The target was a CFEM domain-containing protein from leotiomyceta.

Target sequence: MKFSTTMIAIAAAGLASAQLPNVPRCSINCFVSALTSDGCSQLLDFKCHCQKPELVTTITPCVEAACGYNDRVSVSNIVVAQCSSAGHPIDIPPVATKA

Starting nanobody (both chains numbered sequentially): QVQLQESGGGLVMTGGSLRLSCAVSGRTGRPLYMAWFRQAPGKEREFVSGMRMSDGRTYSADSVKDRFTISRDKTKNTVYLQMNSLKPEDTAVYYCAALVVTLHPGSSFGTLTLYWGQGTQVTVSS

Predicted complex (target, then binder):
Amino acid sequence: MKFSTTMIAIAAAGLASAQLPNVPRCSINCFVSALTSDGCSQLLDFKCHCQKPELVTTITPCVEAACGYNDRVSVSNIVVAQCSSAGHPIDIPPVATKA
Amino acid sequence: QVQLQESGGGLVMTGGSLRLSCAVSGRTGRPLYMAWFRQAPGKEREFVSGMRMSDGRTYSADSVKDRFTISRDKTKNTVYLQMNSLKPEDTAVYYCAALVVTLHPGSSFGTLTLYWGQGTQVTVSS
Repeated sequence: MKFSTTMIAIAAAGLASAQLPNVPRCSINCFVSALTSDGCSQLLDFKCHCQKPELVTTITPCVEAACGYNDRVSVSNIVVAQCSSAGHPIDIPPVATKA
Repeated sequence: QVQLQESGGGLVMTGGSLRLSCAVSGRTGRPLYMAWFRQAPGKEREFVSGMRMSDGRTYSADSVKDRFTISRDKTKNTVYLQMNSLKPEDTAVYYCAALVVTLHPGSSFGTLTLYWGQGTQVTVSS
């Protein structure tokens, strides 16, 4: 009977593994589409996503349609920062100031 | 906090079928994407199949896309993996994962969080 408490603790241990904070509300669906369609096996694994051309080619037209200028800049900064931190820096075209 | 509970694993003969379930409880946000992954002994965890919850669009790894089907029950926050034509190479621990959004009240921002279940064993014997 010594081990019953241990079983409960093991079952609960692996709930959250990663977060992406401060995502503009207008861009949330854009991130979901870009991160789920590029074949990467871990949804928030930017080491993988940043090596896929689909990251930029999917997210850029989506945020252009859904977000205003300041939020598009925020998304660009998030992607650049995440890829730099993951060791796979990328270039993103400048955010258009005019539709 | 979000909790994911997998069920439906077991032992099955080659060519057989199993249906896995993943129930979501303890919600603090809204699931945007739910997926199945698997990990065989001595191998890395790999993507199996996933679903975008907004419209039900599905994605599957090439190795399973004509044998495994992901589906959901919209009334229960539950996703399923129907596994047909099972092979010994499908033997693995199968994990459910959820990408959940939490919107910040009064803010134009949100947080995306990835959650994992504890896994269910699938064993396919010859």

All structures here, and every gain, loss or tie, came from computation rather than measurement.

Step 1 scored Y33N+L112M. Predicted verdict: a large loss. In the starting binder, Y33 of CDR1 lay against target T36 and L43, while L112 of CDR3 touched target L20 and shared a backbone hydrogen bond with it. The variant could not be placed reliably on the target, so there were no new contacts to compare, and neither mutation could be blamed individually. The starting design remained the baseline.

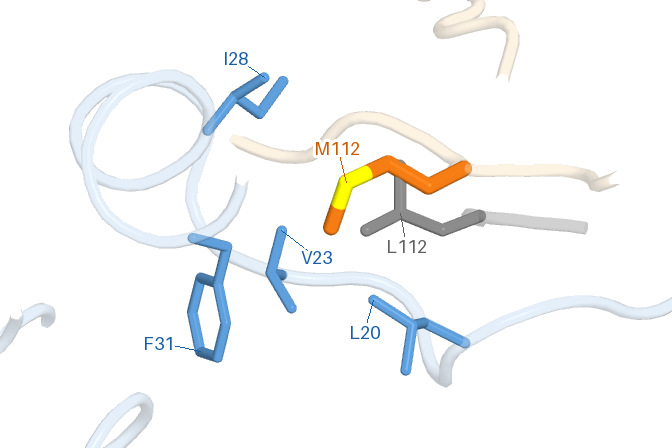
L112M near target L20, V23, I28 and F31, with the old side chain in gray, the new one in orange and target residues in blue. Only one of the repeated predictions is pictured each time, with dashes for its possible hydrogen bonds; the text counts only contacts that most of the models share.

In step 2, predicted binding after Y115M was about the same. The CDR3 tyrosine had rested on target A16, whereas methionine only grazed target S17. Hydrogen bonds from binder T113 to target Q19 and from binder W116 to target S17 also disappeared, which suggested that neither they nor the ring contributed much. The mutation was not kept.

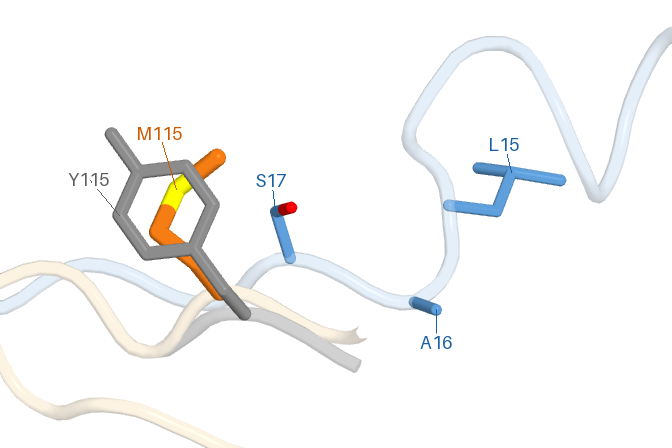
Y115M beside target L15, A16 and S17.

In step 3, the modelled interaction between the target and the S107R variant was essentially unaffected. Binder S107, in CDR3, had a backbone hydrogen bond with target R25, and arginine barely reached that residue. The longer, charged side chain found no new partner, and the baseline kept serine.

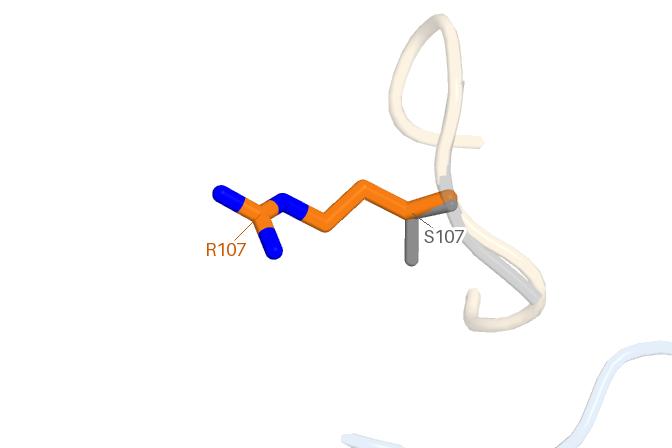
S107R, with no target residue close enough to be drawn.

Applied to this binder in step 4, L99P+L114I was predicted to be highly detrimental. Both leucines belonged to CDR3: L99 touched target L44, and L114 touched target L43 and L44 while hydrogen bonding, backbone to backbone, with target S17 and A18. No dependable model of the complex emerged. Proline removes a backbone NH and isoleucine branches close to the main chain, so either could have disturbed the loop. The pair was discarded.

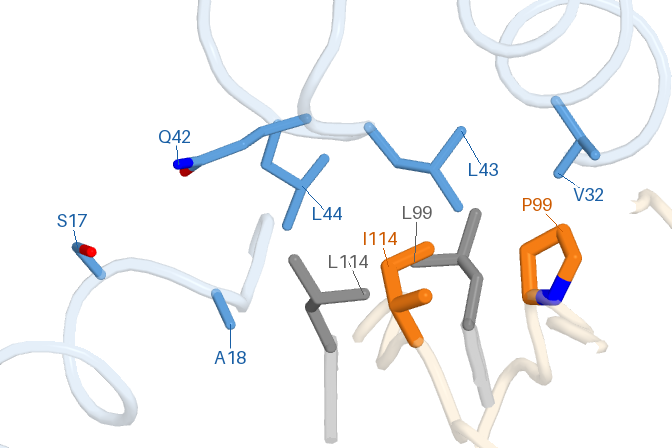
L99P+L114I with target S17, A18, V32, Q42, L43 and L44.

In step 5, the predicted affinity class for S108N+F109T was improved. In CDR3, asparagine preserved the backbone hydrogen bond between binder position 108 and target R25. Threonine kept the contacts that F109 had made with target N22 and V23 but gave up target P24. Smaller, more polar chemistry at 109 may have suited this loop of the target, although the contacts showed no clear source for the gain and the credit could not be divided. Both mutations entered the baseline.

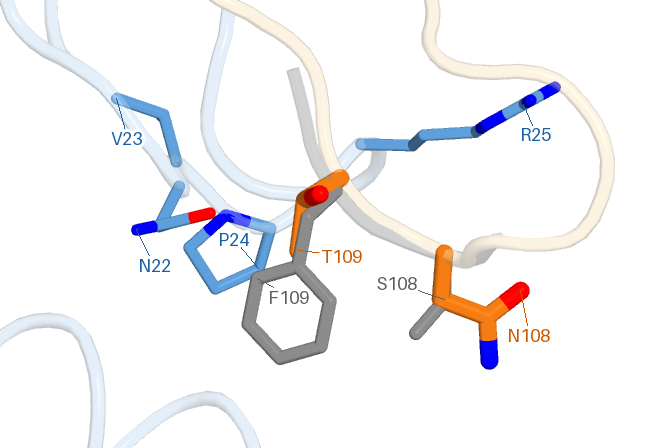
S108N+F109T along target N22, V23, P24 and R25.

In step 6, T111D made predicted binding no different. Like threonine, the CDR3 aspartate sat against target Q19 and P21, and it added a hydrogen bond to the backbone of target N22. Binder H104 also gained a hydrogen bond to N22, while binder T113 lost its packing with Q19. The new bonds may only have repaid the cost of drawing polar groups out of water. T111 stayed.

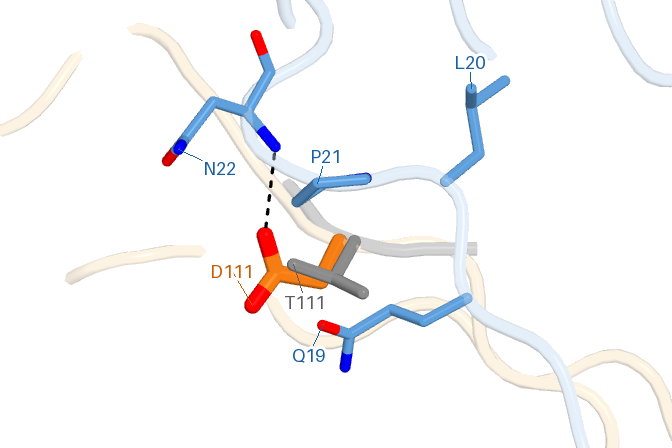
T111D next to target Q19, L20, P21 and N22.

Step 7 scored L32F+T109Y. Predicted verdict: a loss. In CDR1, phenylalanine extended the binder's contact from target V32 to I28 as well, and tyrosine at 109 recovered target P24. In the framework, binder F47 reached target S41 while binder F37 lost target L43. The larger rings touched more of the target but may have shifted the binder's seating. Neither mutation was tested alone, and both were dropped.

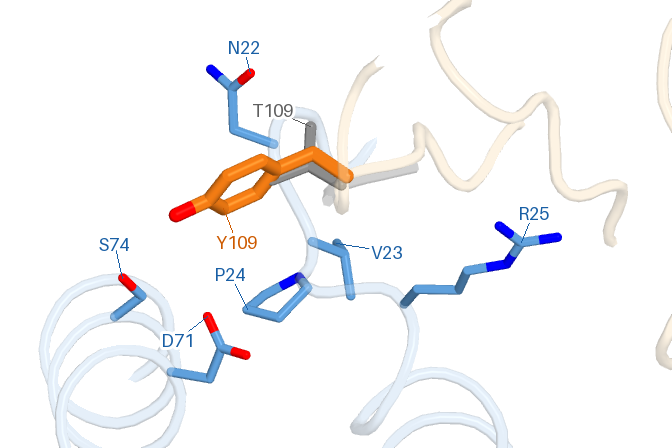
T109Y with target N22, V23, P24, R25, D71 and S74.

In step 8, predicted binding after R52F was stronger. Binder R52, in CDR2, had hydrogen bonded to target S33 in the starting model but only brushed it in the baseline. Phenylalanine settled against target V32 and T36, at the end of a helix. Binder L112 also reached V32, and binder T111 gained a hydrogen bond to the backbone of target N22. The likely benefit was that a ring covered nonpolar surface that the flexible, charged arginine had used poorly. R52F joined the baseline.

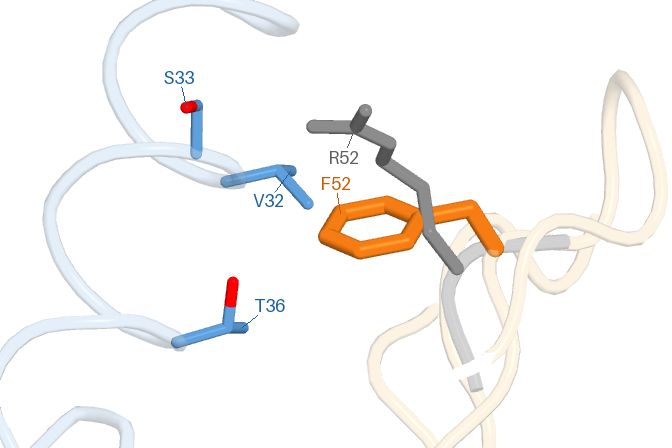
R52F facing target V32, S33 and T36.

In step 9, the computed interaction between the target and the Y33F variant was largely unaffected. Phenylalanine met target T36 and L43 just as tyrosine had, and binder L99 picked up target V32. The ring therefore seemed to do the work at this position, with the hydroxyl dispensable. Y33 was retained.

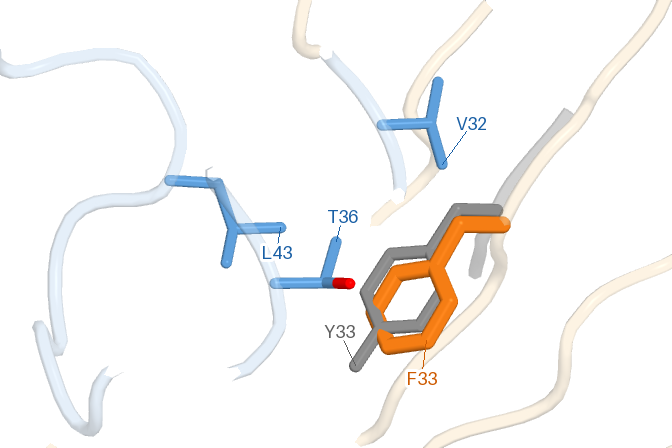
Y33F with target V32, T36 and L43.

Applied to the baseline in step 10, L114M was predicted to be very harmful to binding. Methionine still touched target L43 and L44, but its backbone bonded only to target A18, no longer to S17. The hydrogen bond from binder T111 to target N22 and the contact between binder L112 and target V32 were lost too. These modest changes did not readily explain so large a drop, and the mutation was rejected.

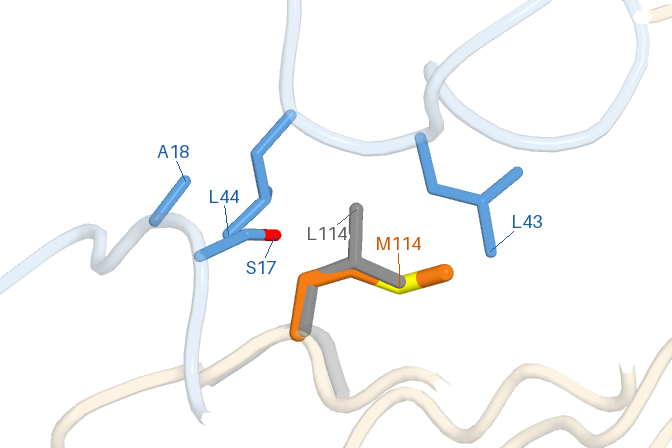
L114M among target S17, A18, L43 and L44.

In step 11, the predicted affinity class for H104W+L114F was severely compromised. Tryptophan at CDR3 position 104 kept the backbone hydrogen bond with target R25 but lost histidine's bond to target N22. Phenylalanine at 114 traded target L43 for Q42 and lost the backbone bond to target S17. Binder F37 also left L43, binder T111 lost its bond to N22, and binder L112 exchanged target V32 for V23. Either bulky ring could have unsettled CDR3, and neither was carried forward.

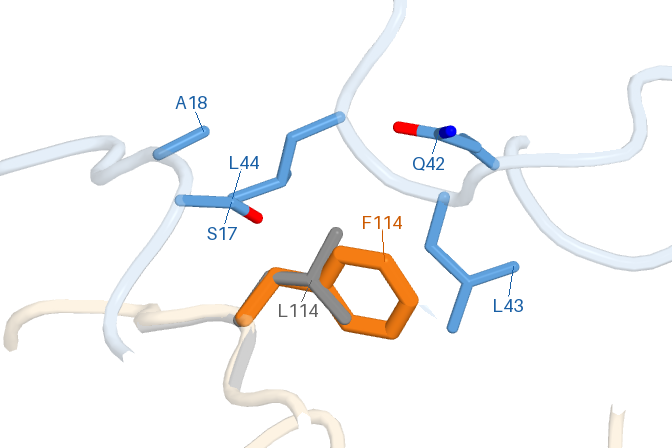
L114F among target S17, A18, Q42, L43 and L44.

In step 12, L114I made predicted binding much weaker. Isoleucine preserved the backbone bonds to target S17 and A18 and the contacts with target L43 and L44, and even added packing with A18. Nearby, binder L112 swapped target V32 for F31, and binder T111 lost its bond to target N22. With the local contacts intact, the cause was unclear, but hydrophobicity alone was evidently not enough at 114. The mutation was not kept, and it may have sufficed to cause the loss in step 4.

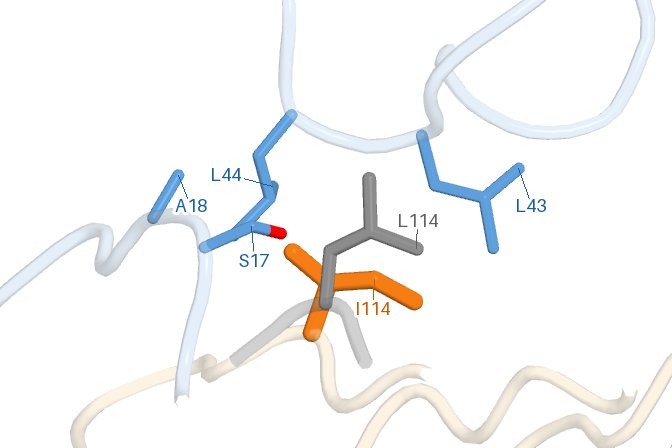
L114I with target S17, A18, L43 and L44.

Step 13 scored A97M+T109I. Predicted verdict: a large loss. Binder A97, at the base of CDR3, had only skimmed target L43, and binder T109 had lain against target N22 and V23. The variant's position on the target was too uncertain for contacts to be read. Methionine might have crowded a space sized for alanine, or threonine's hydroxyl might have mattered, but the two could not be separated. The baseline stood.

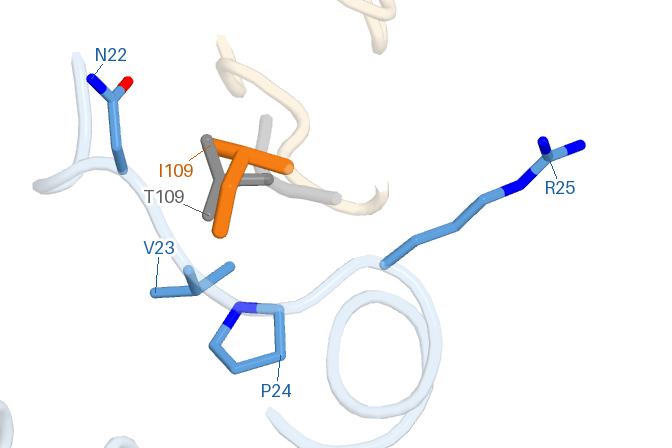
T109I beside target N22, V23, P24 and R25.

In step 14, predicted binding after L112M alone was much weaker. The backbone bond to target L20 survived, but the side chain left target L20 and V32 for V23 and F31, and binder T111 lost its bond to target N22. The long, unbranched methionine apparently fitted this hydrophobic pocket less well than leucine. It was rejected, and could by itself have accounted for the result of step 1.

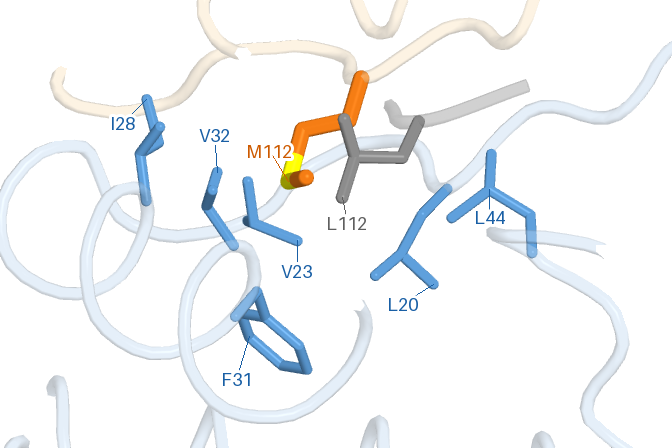
L112M among target L20, V23, I28, F31, V32 and L44.

In step 15, the modelled interaction between the target and the Y33L+L114Y variant suffered badly. Leucine at 33 held target L43 but no longer reached T36. Tyrosine at 114 kept leucine's contacts and added a hydrogen bond with target S17. Elsewhere, binder F37 lost target L43, binder V101 lost target I28, and binder T111 lost its bond to target N22. Removing one ring or introducing the other could have loosened the fit, so blame stayed with the pair, which was discarded.

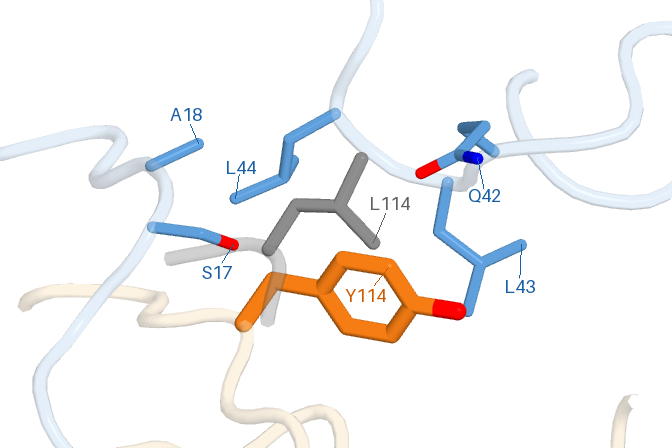
L114Y with target S17, A18, Q42, L43 and L44.

Applied to the baseline in step 16, L112I was predicted to be roughly neutral for binding. Isoleucine kept both the backbone bond and the side-chain contact with target L20, and exchanged target V32 for I28 and L44. Set against methionine, this suggested that the pocket preferred a compact, branched side chain that stayed on L20. L112 remained in place.

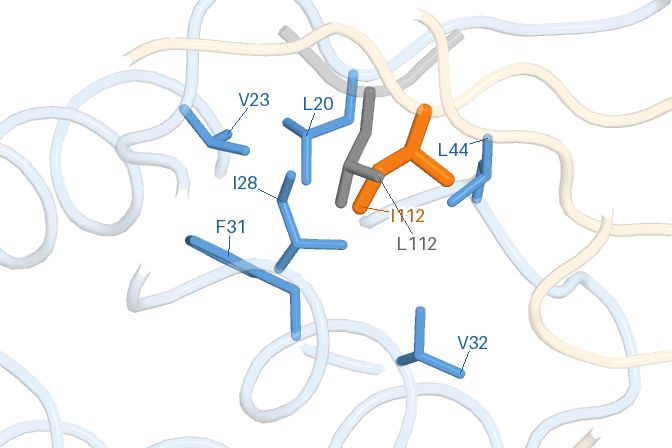
L112I among target L20, V23, I28, F31, V32 and L44.

In step 17, the predicted affinity class for L99V was compromised. Binder L99 had pressed against target L43 and L44, whereas the shorter valine came only just within reach of target V32 and L43. A new contact between binder F52 and target S33 did not compensate. The hydrophobic patch probably needed leucine's full length, and L99 stayed.

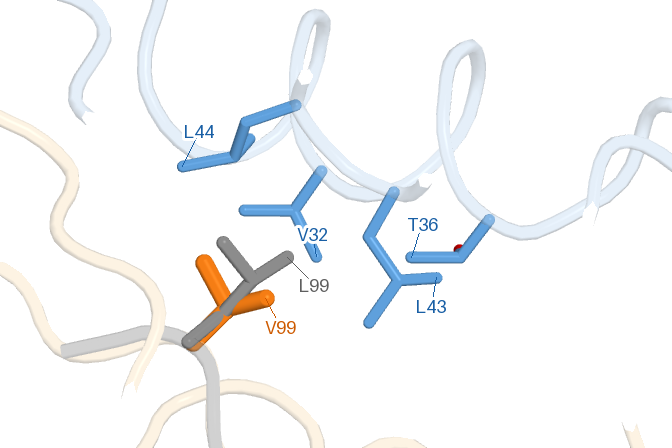
L99V near target V32, T36, L43 and L44.

In step 18, L114E made predicted binding stronger. Glutamate still touched target L43 and L44, added A18 and Q42, and hydrogen bonded to the backbone of L43 and L44. Its carboxylate probably accepted bonds from that loop's NH groups, which the hydrophobic and aromatic replacements could not do in the same way. Binder R45 gained a hydrogen bond to the backbone of target S41, and binder Y59 met target S37. The backbone bond to target S17 and binder L112's contact with target V32 were lost, so those losses alone were unlikely to explain the earlier drops at 114. L114E entered the baseline.

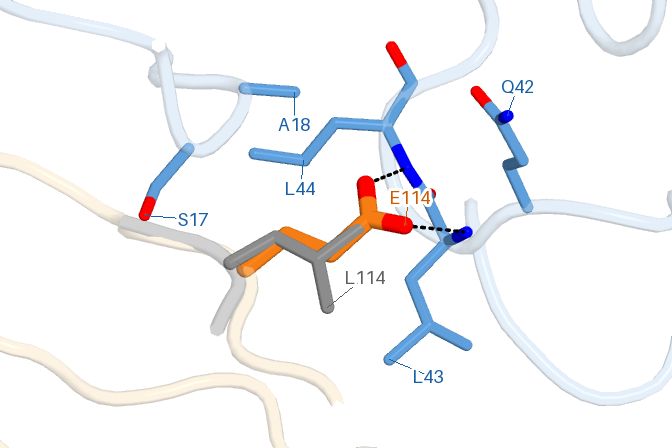
L114E with target S17, A18, Q42, L43 and L44.

The best design overall carried R52F+S108N+F109T+L114E and was predicted to bind far better than the starting nanobody, with a confidently modelled interface.

Final sequence: QVQLQESGGGLVMTGGSLRLSCAVSGRTGRPLYMAWFRQAPGKEREFVSGMFMSDGRTYSADSVKDRFTISRDKTKNTVYLQMNSLKPEDTAVYYCAALVVTLHPGSNTGTLTEYWGQGTQVTVSS

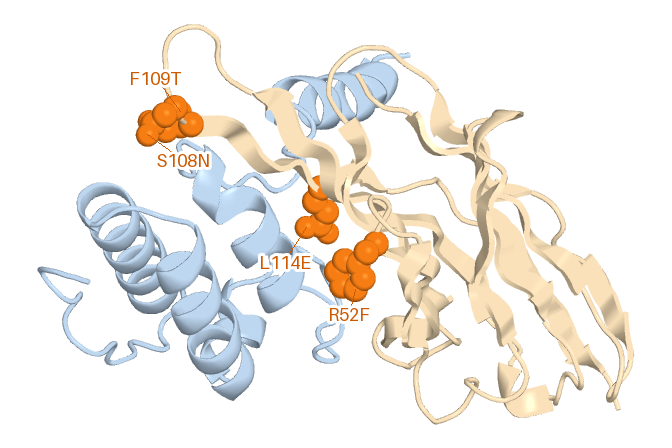
The final complex, with the target in pale blue, the binder in pale orange and the side chains that differ from the start as orange spheres.

Overall, the predictions favored a binder whose CDR3 ran along the target from A18 to R25, held by backbone hydrogen bonds from binder positions 108, 110, 112 and 114. Within that stretch, they favored leucine or isoleucine at 112 against target L20, and glutamate at 114 to bond with the backbone of target L43 and L44. Binder N108 and T109 were favored as a pair, with N108 also hydrogen bonding to target D71 in the final model.

On the target surface formed by V32, T36, L43 and L44, the predictions favored nonpolar cover from the binder: phenylalanine at 52, tyrosine or phenylalanine at 33, and leucine at 99. Binder positions 107, 111 and 115 tolerated the mutations tried without benefiting.

The predictions argued against methionine at binder 112, valine at 99, and methionine or isoleucine at 114. Aromatic residues at 114, larger residues in place of T109 and removal of the ring at 33 also fared poorly, though only in combination with other mutations. Extra contacts alone did not reliably improve predicted binding; the clearest gains came from matching a ring to nonpolar surface and a carboxylate to the target's backbone.